# Designing a minibinder against YycE

The target was YycE, an uncharacterized protein from *Bacillus subtilis*. Its binding site was mostly helical, with small and branched nonpolar side chains lying among charged ones.

Target sequence: MGKRFSSFQAAQIRIARPTGQLDEIIRFYEEGLCLKRIGEFSQHNGYDGVMFGLPHADYHLEFTQYEGGSTAPVPHPDSLLVFYVPNAVELAAITSKLKHMGYQEVESENPYWSNGGVTIEDPDGWRIVFMNSKGISGK

Starting minibinder, 90 residues: GDTRMTVYPDDKGRAVGVEVKHQGRYRLFAFPVQSVERTPEAVTYTFEADGQRFEATRTREEVENNRPATLRPAAARRLLAILLRRIDAE

This is the structural model for those sequences.
């Protein structure tokens, strides 16, 4: 009797993005978001890179900068990285810090994210949402 | 050394974020604001950490220029000690 599977199994998730300004990205994600640098490399097949983890997640972000220059497309305003932050005090603290560091709050394209959420652009224009919610319930 | 504390009150007076940079790592602690006192000269945010009361202050000019808040030196040292203990307990 074989097992039933509801989905494939992944040991880890990586979301990788190119950038033309790796140092500015590091300032936003490492200093701004207080993410832990969990890996880095330089001059690997023409790329420099950094990886940032989250304390309670099985995924990480990777940013790479190619020596030949970035050709990444301009991000769509609905291309989002969403952090669900159920603690309103924590949400206010992190978004206040980011704005103090000079990062811009922008109006979300989808008004859903304006009801309890704050949208901030990273240095490349990718939109980060801090949403005051527990997220989609598996409970 | 290489330890720094920076205090960021939220512009709507809901929270005080306290950043500690320690050994190359950044941590942000968030405290609810218990009260805000506004005078012609300054804005003072009161919050609590480990049962202790703290006051962080910005002059009106610092508010206009979006500068961090300050605490009296002895209070800042006590707050940092609390937060370093929390970091060490991670």
């Amino acid at each position: 009797m074989g097992k039933r599977f509801s989905s494939f199994q992944a040991a880890q998730i990586r979301i990788a993005r190119p950038t033309g300004q790796l140092d500015e990205i590091i300032r936003f994600y490492e200093e701004g978001l207080c993410l832990k640098r969990i890996g880095e490399f330089s001059q690997h097949n023409g790329y420099d890179g950094v990886m940032f983890g989250l304390p309670h997640a099985d995924y990480h972000l990777e940013f790479t900068q190619y020596e030949g220059g970035s050709t990444a497309p301009v991000p769509h305003p609905d291309s989002l990285l969403v952090f669900y932050v159920p603690n309103a005090v924590e949400l206010a603290a992190i978004t206040s810090k980011l704005k103090h560091m000079g990062y811009q709050e922008v109006e979300s394209e989808n008004p859903y994210w304006s009801n309890g959420g704050v949208t901030i652009e990273d240095p490349d224009g990718w939109r980060i949402v801090f949403m005051n919610s527990k997220g989609i319930s598996g409970k | 050394g290489d330890t720094r504390m920076t205090v960021y009150p939220d512009d709507k007076g809901r929270a005080v974020g306290v950043e500690v940079k320690h050994q190359g790592r950044y941590r942000l602690f968030a405290f609810p604001v218990q009260s805000v006192e506004r005078t012609p000269e300054a804005v003072t945010y009161t919050f609590e950490a480990d049962g202790q009361r703290f006051e962080a202050t910005r002059t009106r000019e610092e508010v206009e220029n979006n500068r961090p808040a300050t605490l009296r030196p002895a209070a800042a040292r006590r707050l940092l000690a609390i937060l370093l203990r929390r970091i060490d307990a991670e």

One target helix, spanning Val89 to Met101, supplied most of the site, and the target's Glu30, Glu31, Cys34 and Lys36 formed an adjoining patch. The binder covered both with three strands and nearby loops.

All structures were generated by a model, and all effects on binding were predicted from them rather than measured. Each variant was made from the best binder so far, called the template, and compared with it. Mutations were always in the binder.

## The strands facing the site and their flanking loops

Alanine 30 to leucine with proline 32 to tryptophan was expected to hurt badly. In the template, both third-strand residues rested against the target's Val89, and Ala30 also met its Glu90. The variant could not be placed reliably on the target, so its contacts were unknown. The larger side chains may have lacked room against the helix.

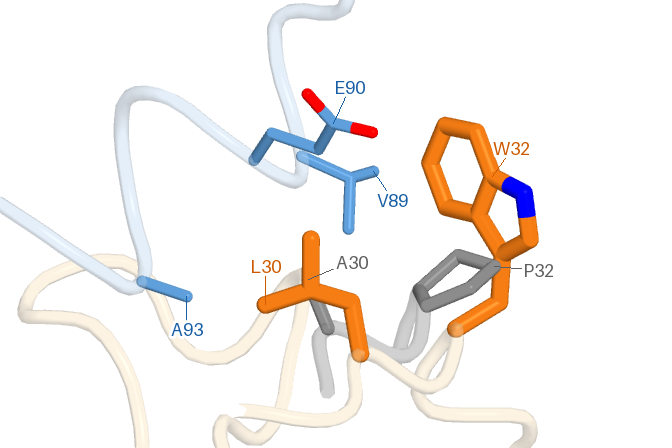
Alanine 30 to leucine and proline 32 to tryptophan, with old side chains in gray, new ones in orange, and target Val89, Glu90 and Ala93 in blue. Dashes in these pictures mark polar contacts in a single prediction; some don't hold up in repeat predictions, and the text doesn't count them.

A variant combining alanine 15 to methionine, tyrosine 26 to tryptophan and asparagine 66 to tyrosine was also expected to hurt greatly. The binder's Ala15 had touched target Val89, its Tyr26 had covered target Glu30, Glu31 and Cys34, and its Asn66 had made a backbone hydrogen bond with target His100. No dependable binding arrangement emerged, possibly because bulk was added across the whole interface.

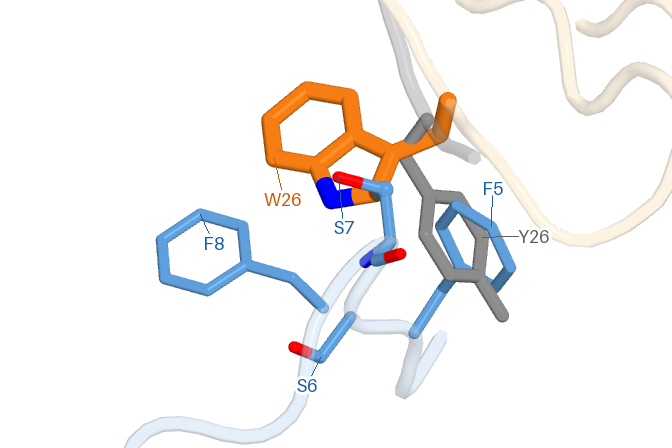
Tyrosine 26 to tryptophan, with the old binder laid onto the new pose and target Phe5, Ser6, Ser7 and Phe8 drawn.

Heavy damage to binding was expected from aspartate 10 to histidine, glycine 17 to methionine and tyrosine 26 to histidine. The binder's Asp10 had only grazed target Ala92 and Ser96, as its Gly17 had target Ala93, while its Tyr26 lay on the adjoining patch. The variant's position was uncertain. A long side chain in place of glycine might have pushed the second strand off the helix, but that mutation was not tested alone.

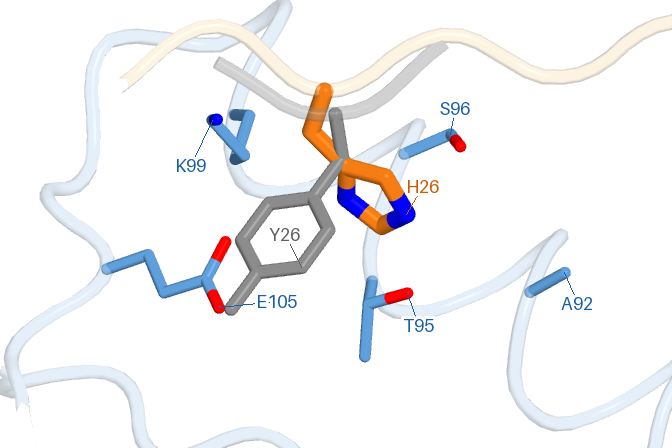
Tyrosine 26 to histidine, with the old binder superimposed on the new pose and target Ala92, Thr95, Ser96, Lys99 and Glu105 drawn.

Alanine 15 to aspartate, paired with arginine 67 to leucine, was expected to hurt severely. Binder residue 15 shifted its contact from target Val89 to Ala92, while residue 67 stayed at the fringe of target His100. The binder gained a backbone hydrogen bond from Asp10 to target Ser96, but lost the one from Asn66 to target His100, along with Arg25's contact with target Lys36. Stripping water from a carboxylate to set it against nonpolar residues was a plausible cost.

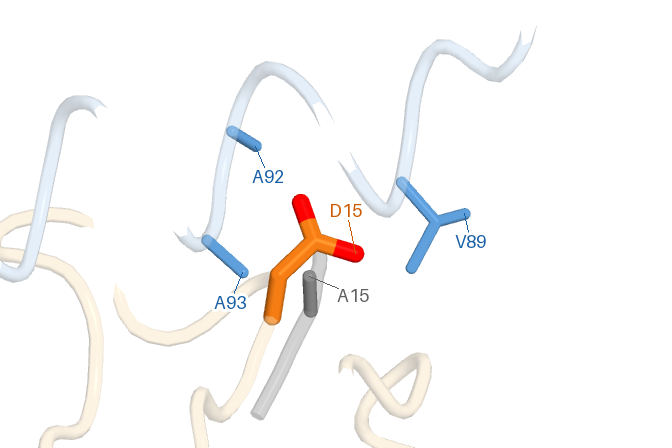
Alanine 15 to aspartate, beside target Val89, Ala92 and Ala93.

Together, aspartate 10 to glutamine and glutamate 19 to tyrosine were expected to hurt a great deal. The binder's Asp10 had been peripheral, but its Glu19, on the second strand, had formed a salt bridge with target Lys97 while sitting near the like-charged target Glu31. Tyrosine could not keep that bridge and may have been too large, though the modelled complex was too uncertain to tell.

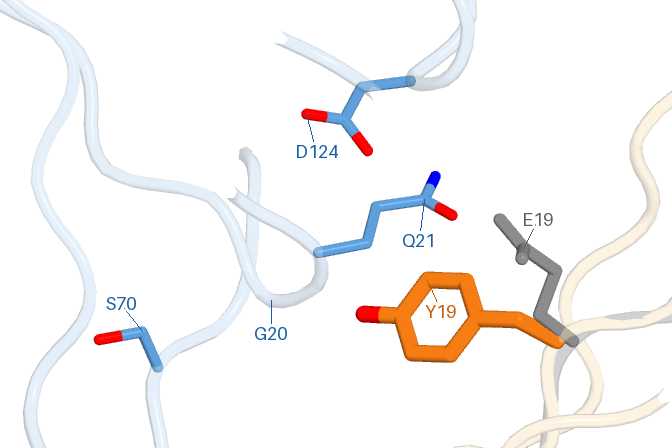
Glutamate 19 to tyrosine, with the old binder laid onto the new pose and target Gly20, Gln21, Ser70 and Asp124 drawn.

## The patch around the target's Glu31 and Lys36

The combination of tyrosine 8 to asparagine, arginine 25 to tryptophan and tyrosine 26 to asparagine was expected to hurt sharply. The binder's Tyr8 had lain against target Lys97 and His100, its Arg25 against target Lys36, and its Tyr26 across the rest of the patch. No trustworthy placement was found. Asparagine offers far less surface than an aromatic ring, so packing may have suffered at both tyrosine positions.

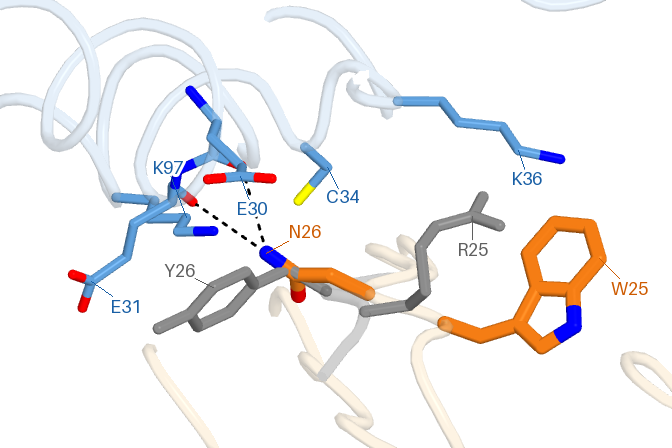
Tyrosine 26 to asparagine and arginine 25 to tryptophan, with target Glu30, Glu31, Cys34, Lys36 and Lys97.

Arginine 25 to glutamate with alanine 30 to lysine was expected to do serious harm. The new contacts could not be established. In principle, glutamate relieved the repulsion between binder Arg25 and target Lys36, whereas lysine put a long, charged chain where a methyl group had fitted against target Val89 and Glu90. Crowding there seemed the likelier problem on chemical grounds.

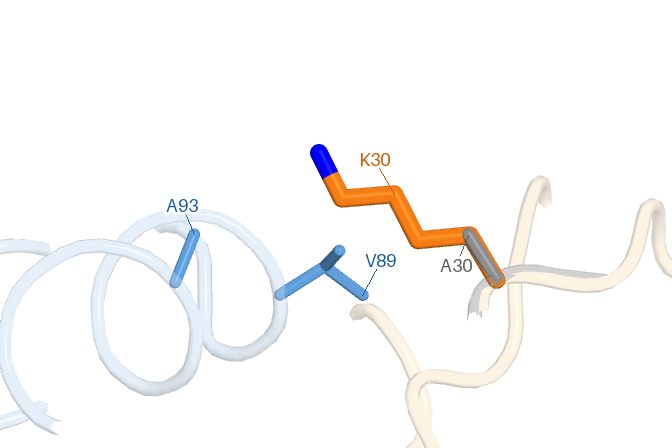
Alanine 30 to lysine, with the old binder superimposed on the new pose and target Val89 and Ala93 drawn.

Changing tyrosine 8 to leucine and tyrosine 26 to histidine was expected to hurt. The binder's Leu8 still met target Lys97 and His100. Its His26 kept target Glu31 and Cys34 and hydrogen-bonded to Lys97, but no longer reached Glu30. Binder Lys21 gained a salt bridge with target Glu31, while binder Arg25 and Asn66 stopped resting against target Lys36 and His100, respectively. The new polar contacts apparently did not repay the lost packing, and the starting design remained the template.

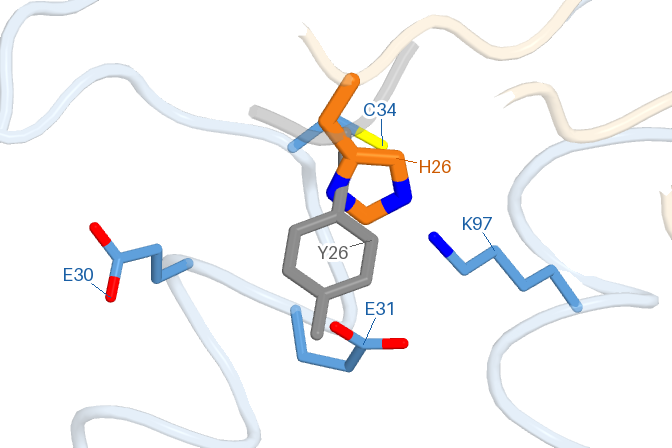
Tyrosine 26 to histidine, among target Glu30, Glu31, Cys34 and Lys97.

## The target helix from Val89 to His100

Glutamate 19 to asparagine with proline 32 to glutamate was expected to help, and this variant became the template. The binder's Asn19 replaced the salt bridge to target Lys97 with a hydrogen bond and close packing, and no longer held a negative charge near target Glu31. Its Glu32 touched target Val89 as proline had. The benefit may have come from engaging the lysine without that repulsion.

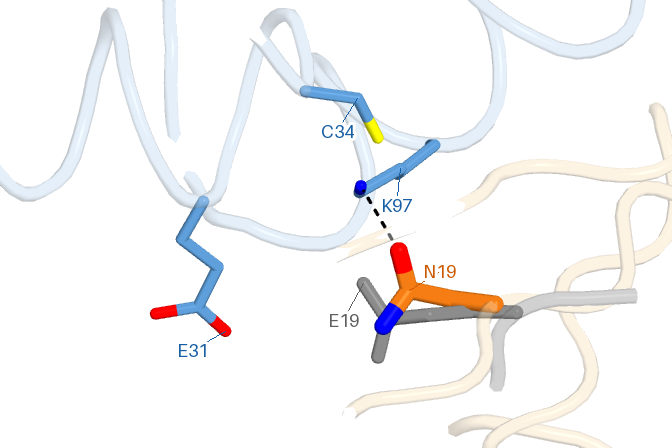
Glutamate 19 to asparagine, with target Glu31, Cys34 and Lys97.

Returning glutamate 32 to proline, along with arginine 67 to glycine, was expected to make little difference, so the template was kept. Binder residue 32 still met target Val89, and residue 67 still only brushed target His100. Added contacts with target Ala92 and Ser96 brought no clear benefit. This suggested that the preceding gain owed more to position 19 than to position 32.

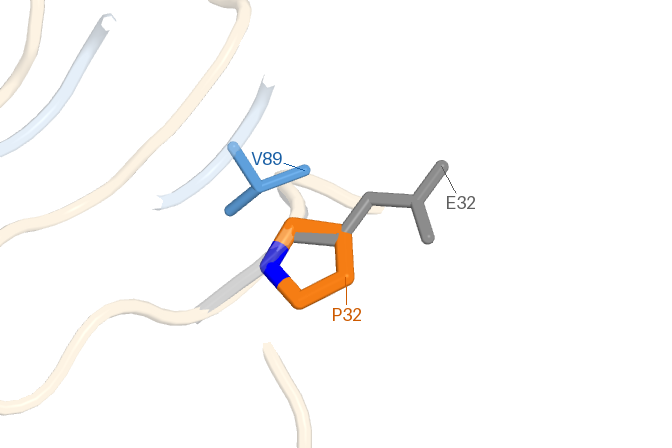
Glutamate 32 to proline, next to target Val89.

When glycine 17 to alanine and proline 68 to alanine accompanied glutamate 32 to proline, the set was expected to hurt. The binder's Ala17 now pressed on target Ala93, and its Leu28 lost contact with that residue, although its Arg14 and Ala15 picked up target Ala92. Binder residue 32 kept target Val89, and residue 68 had no stable partner in either form. Even a methyl group at position 17 may have wedged the sheet away from the helix, though losing the loop proline could also have mattered.

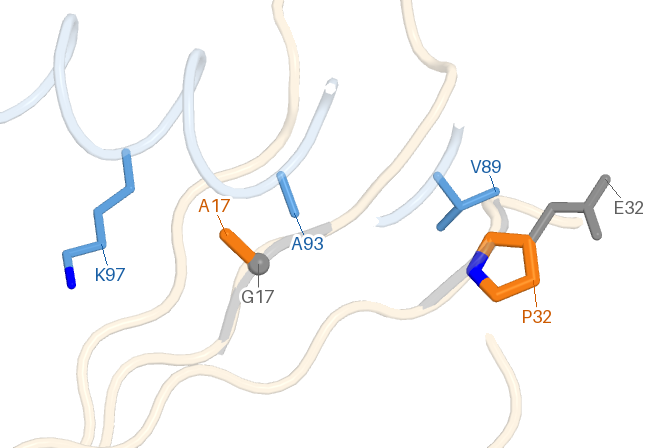
Glycine 17 to alanine and glutamate 32 to proline, with target Val89, Ala93 and Lys97.

Tyrosine 26 to leucine plus asparagine 66 to lysine was expected to hurt greatly. The binder's Leu26 retained target Glu31 and Cys34 but lost Glu30, and neighbouring binder Arg25 left target Lys36. Binder Lys66 kept only the backbone hydrogen bond to target His100, giving up asparagine's other hydrogen bonding and packing. New bonds from binder Arg58 and Arg67 to that histidine did not compensate. As with histidine at position 26, poorer coverage of the patch was a possible cause.

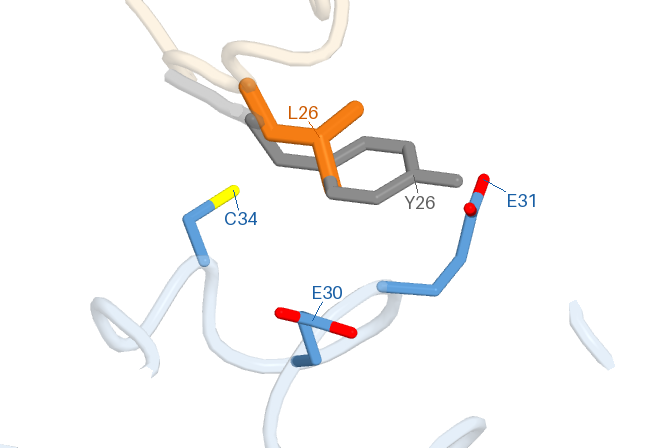
Tyrosine 26 to leucine, with target Glu30, Glu31 and Cys34.

A large loss was expected from alanine 15 to leucine with arginine 25 to tyrosine. The binder's Leu15 reached target Ala92 and Ala93 as well as Val89, and its Tyr25 lay against target Lys36 without charge repulsion. Along the third strand, however, binder Leu28, Ala30 and Glu32 lost target Lys97, Glu90 and Val89, respectively. Leucine may have gained its local contacts by propping that strand off the helix.

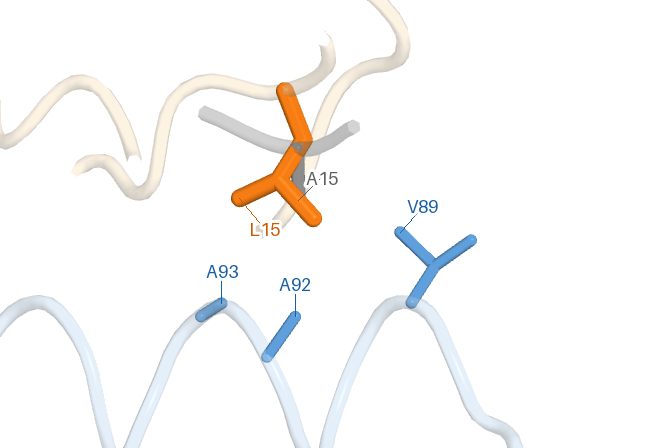
Alanine 15 to leucine, beside target Val89, Ala92 and Ala93.

Aspartate 10 to serine and asparagine 66 to leucine were together expected neither to help nor to hurt, and were not kept. Binder residue 10 remained at the margin of target Ala92 and Ser96, while Leu66 gave up the hydrogen bonds and most of the contact with target His100. A new salt bridge from binder Asp11 to target Lys99 and a hydrogen bond from binder Arg58 to target His100 may have offset the loss.

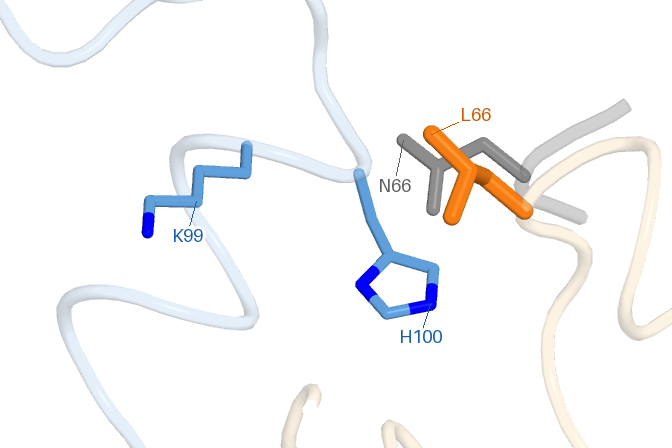
Asparagine 66 to leucine, near target Lys99 and His100.

The variant with asparagine 19 to glutamine, alanine 30 to glutamine and glutamate 32 to alanine was expected to hurt badly. Binder residues 19 and 32 kept their contacts with target Lys97 and Val89, respectively. The binder's Gln30 still touched target Glu90 but traded Val89 for Ala93. Although binder Asp10 now met target Ser96, binder Pro9 lost its backbone hydrogen bond there, and binder Leu28 lost target Ala93. This again suggested, without isolating it, that position 30 had little spare room.

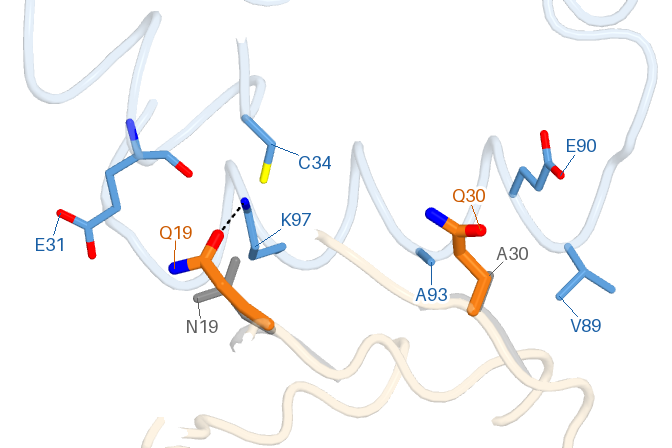
Alanine 30 to glutamine and asparagine 19 to glutamine, with target Glu31, Cys34, Val89, Glu90, Ala93 and Lys97.

## The target's Lys97, Lys36 and His100

Mutating asparagine 19 to aspartate and alanine 75 to serine was expected to help, and both entered the template. The binder's Asp19 stayed against target Lys97 and turned the hydrogen bond into a salt bridge, while its Arg4 gained a salt bridge with target Glu31. Residue 75, in the binder's second helix, had no lasting target contact before or after. Being shorter than the original glutamate, aspartate may have paired with the lysine while staying farther from target Glu31.

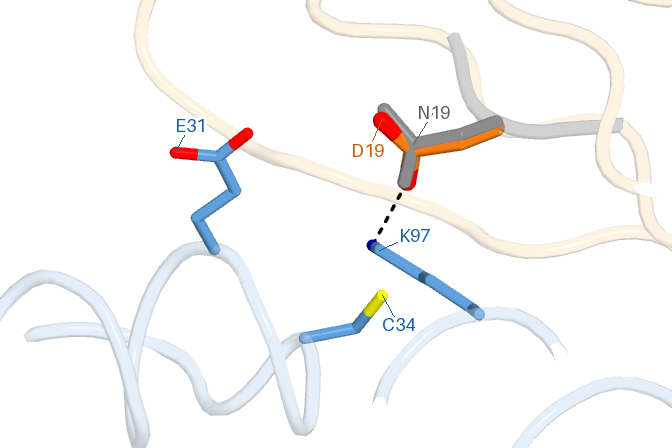
Asparagine 19 to aspartate, with target Glu31, Cys34 and Lys97.

Arginine 25 to glutamate, arginine 58 to methionine and arginine 72 to aspartate were jointly expected to help slightly, and were carried forward. The binder's Glu25 replaced repulsion from target Lys36 with a salt bridge. Its Met58 settled against target His100, which arginine had only skimmed, and residue 72 remained off the interface. Binder Tyr8 and Asp10 also gained backbone hydrogen bonds to target Ser96, and binder Arg14 met target Ala92. No single mutation could be credited, but the result suggested that lysine at position 30 had been the problem when Glu25 was tried earlier.

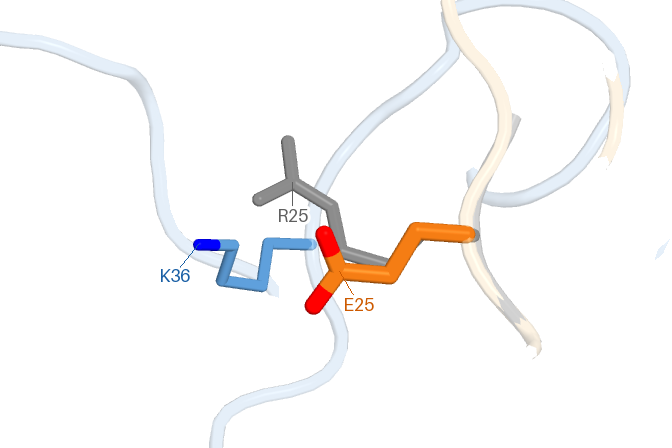
Arginine 25 to glutamate, next to target Lys36.

No appreciable change was expected from glutamine 23 to aspartate with methionine 58 to alanine, and the template stood. Binder loop residue 23 had no consistent target partner either way. Binder Ala58 lost target His100, and binder Arg14 and Ala15 lost target Ala92. The binder's Pro9 and Asn66 made new contacts with the histidine, which may explain why methionine appeared dispensable.

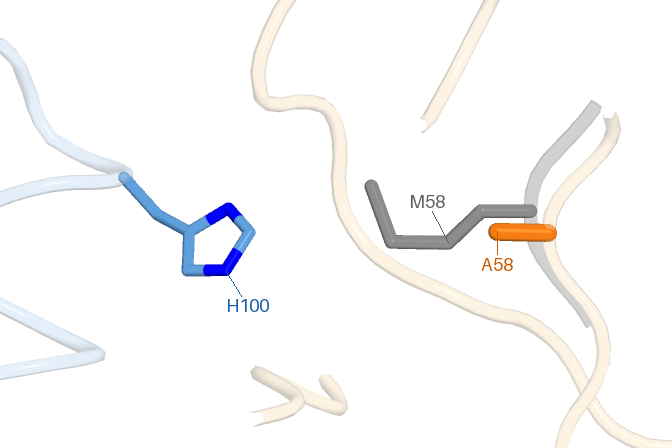
Methionine 58 to alanine, with target His100.

## The whole interface

The best design was the variant that introduced Glu25, Met58 and Asp72 into a binder already carrying Asp19, Glu32 and Ser75. It was predicted to bind far better than the starting design, and its interface was modelled with confidence.

Final sequence: GDTRMTVYPDDKGRAVGVDVKHQGEYRLFAFEVQSVERTPEAVTYTFEADGQRFEATMTREEVENNRPATLDPASARRLLAILLRRIDAE

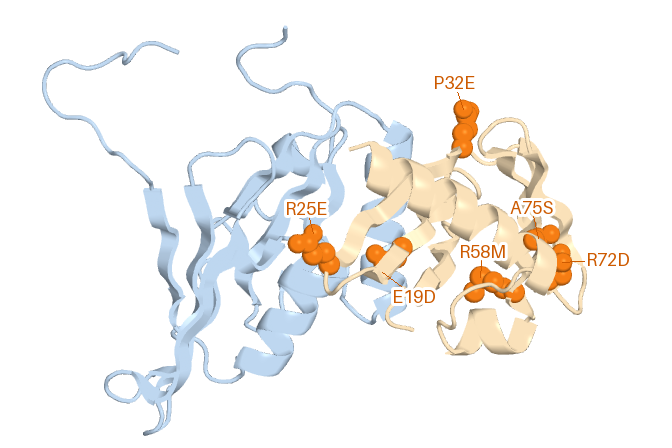
The final complex, with the target in pale blue, the binder in pale orange and side chains that differ from the start as orange spheres.

Because every variant carried several mutations, the preferences at individual positions were inferences. Against the target's Val89 to Ala93, the predictions favored a flat binder surface made of Ala15, Gly17 and Ala30. Every variant that enlarged one of these was expected to hurt. Beside them, the binder's Leu28, which was never mutated, supplied nonpolar contact with target Ala93, Ile94 and Lys97.

The predictions also favored keeping binder Tyr26 over target Glu30, Glu31 and Cys34, and binder Tyr8 against target Lys97 and His100, with the backbone of binder residues 8 to 10 bonded to target Ser96. Binder positions 32, 58, 66 and 67 each tolerated at least one substitution.

For the target's lysines, the predictions favored a short acidic or polar side chain at binder position 19, preferably aspartate, facing Lys97 and, more tentatively, glutamate at position 25 facing Lys36. They argued against added bulk or charge on the flat surface, replacement of either tyrosine, and like charges held close together across the interface.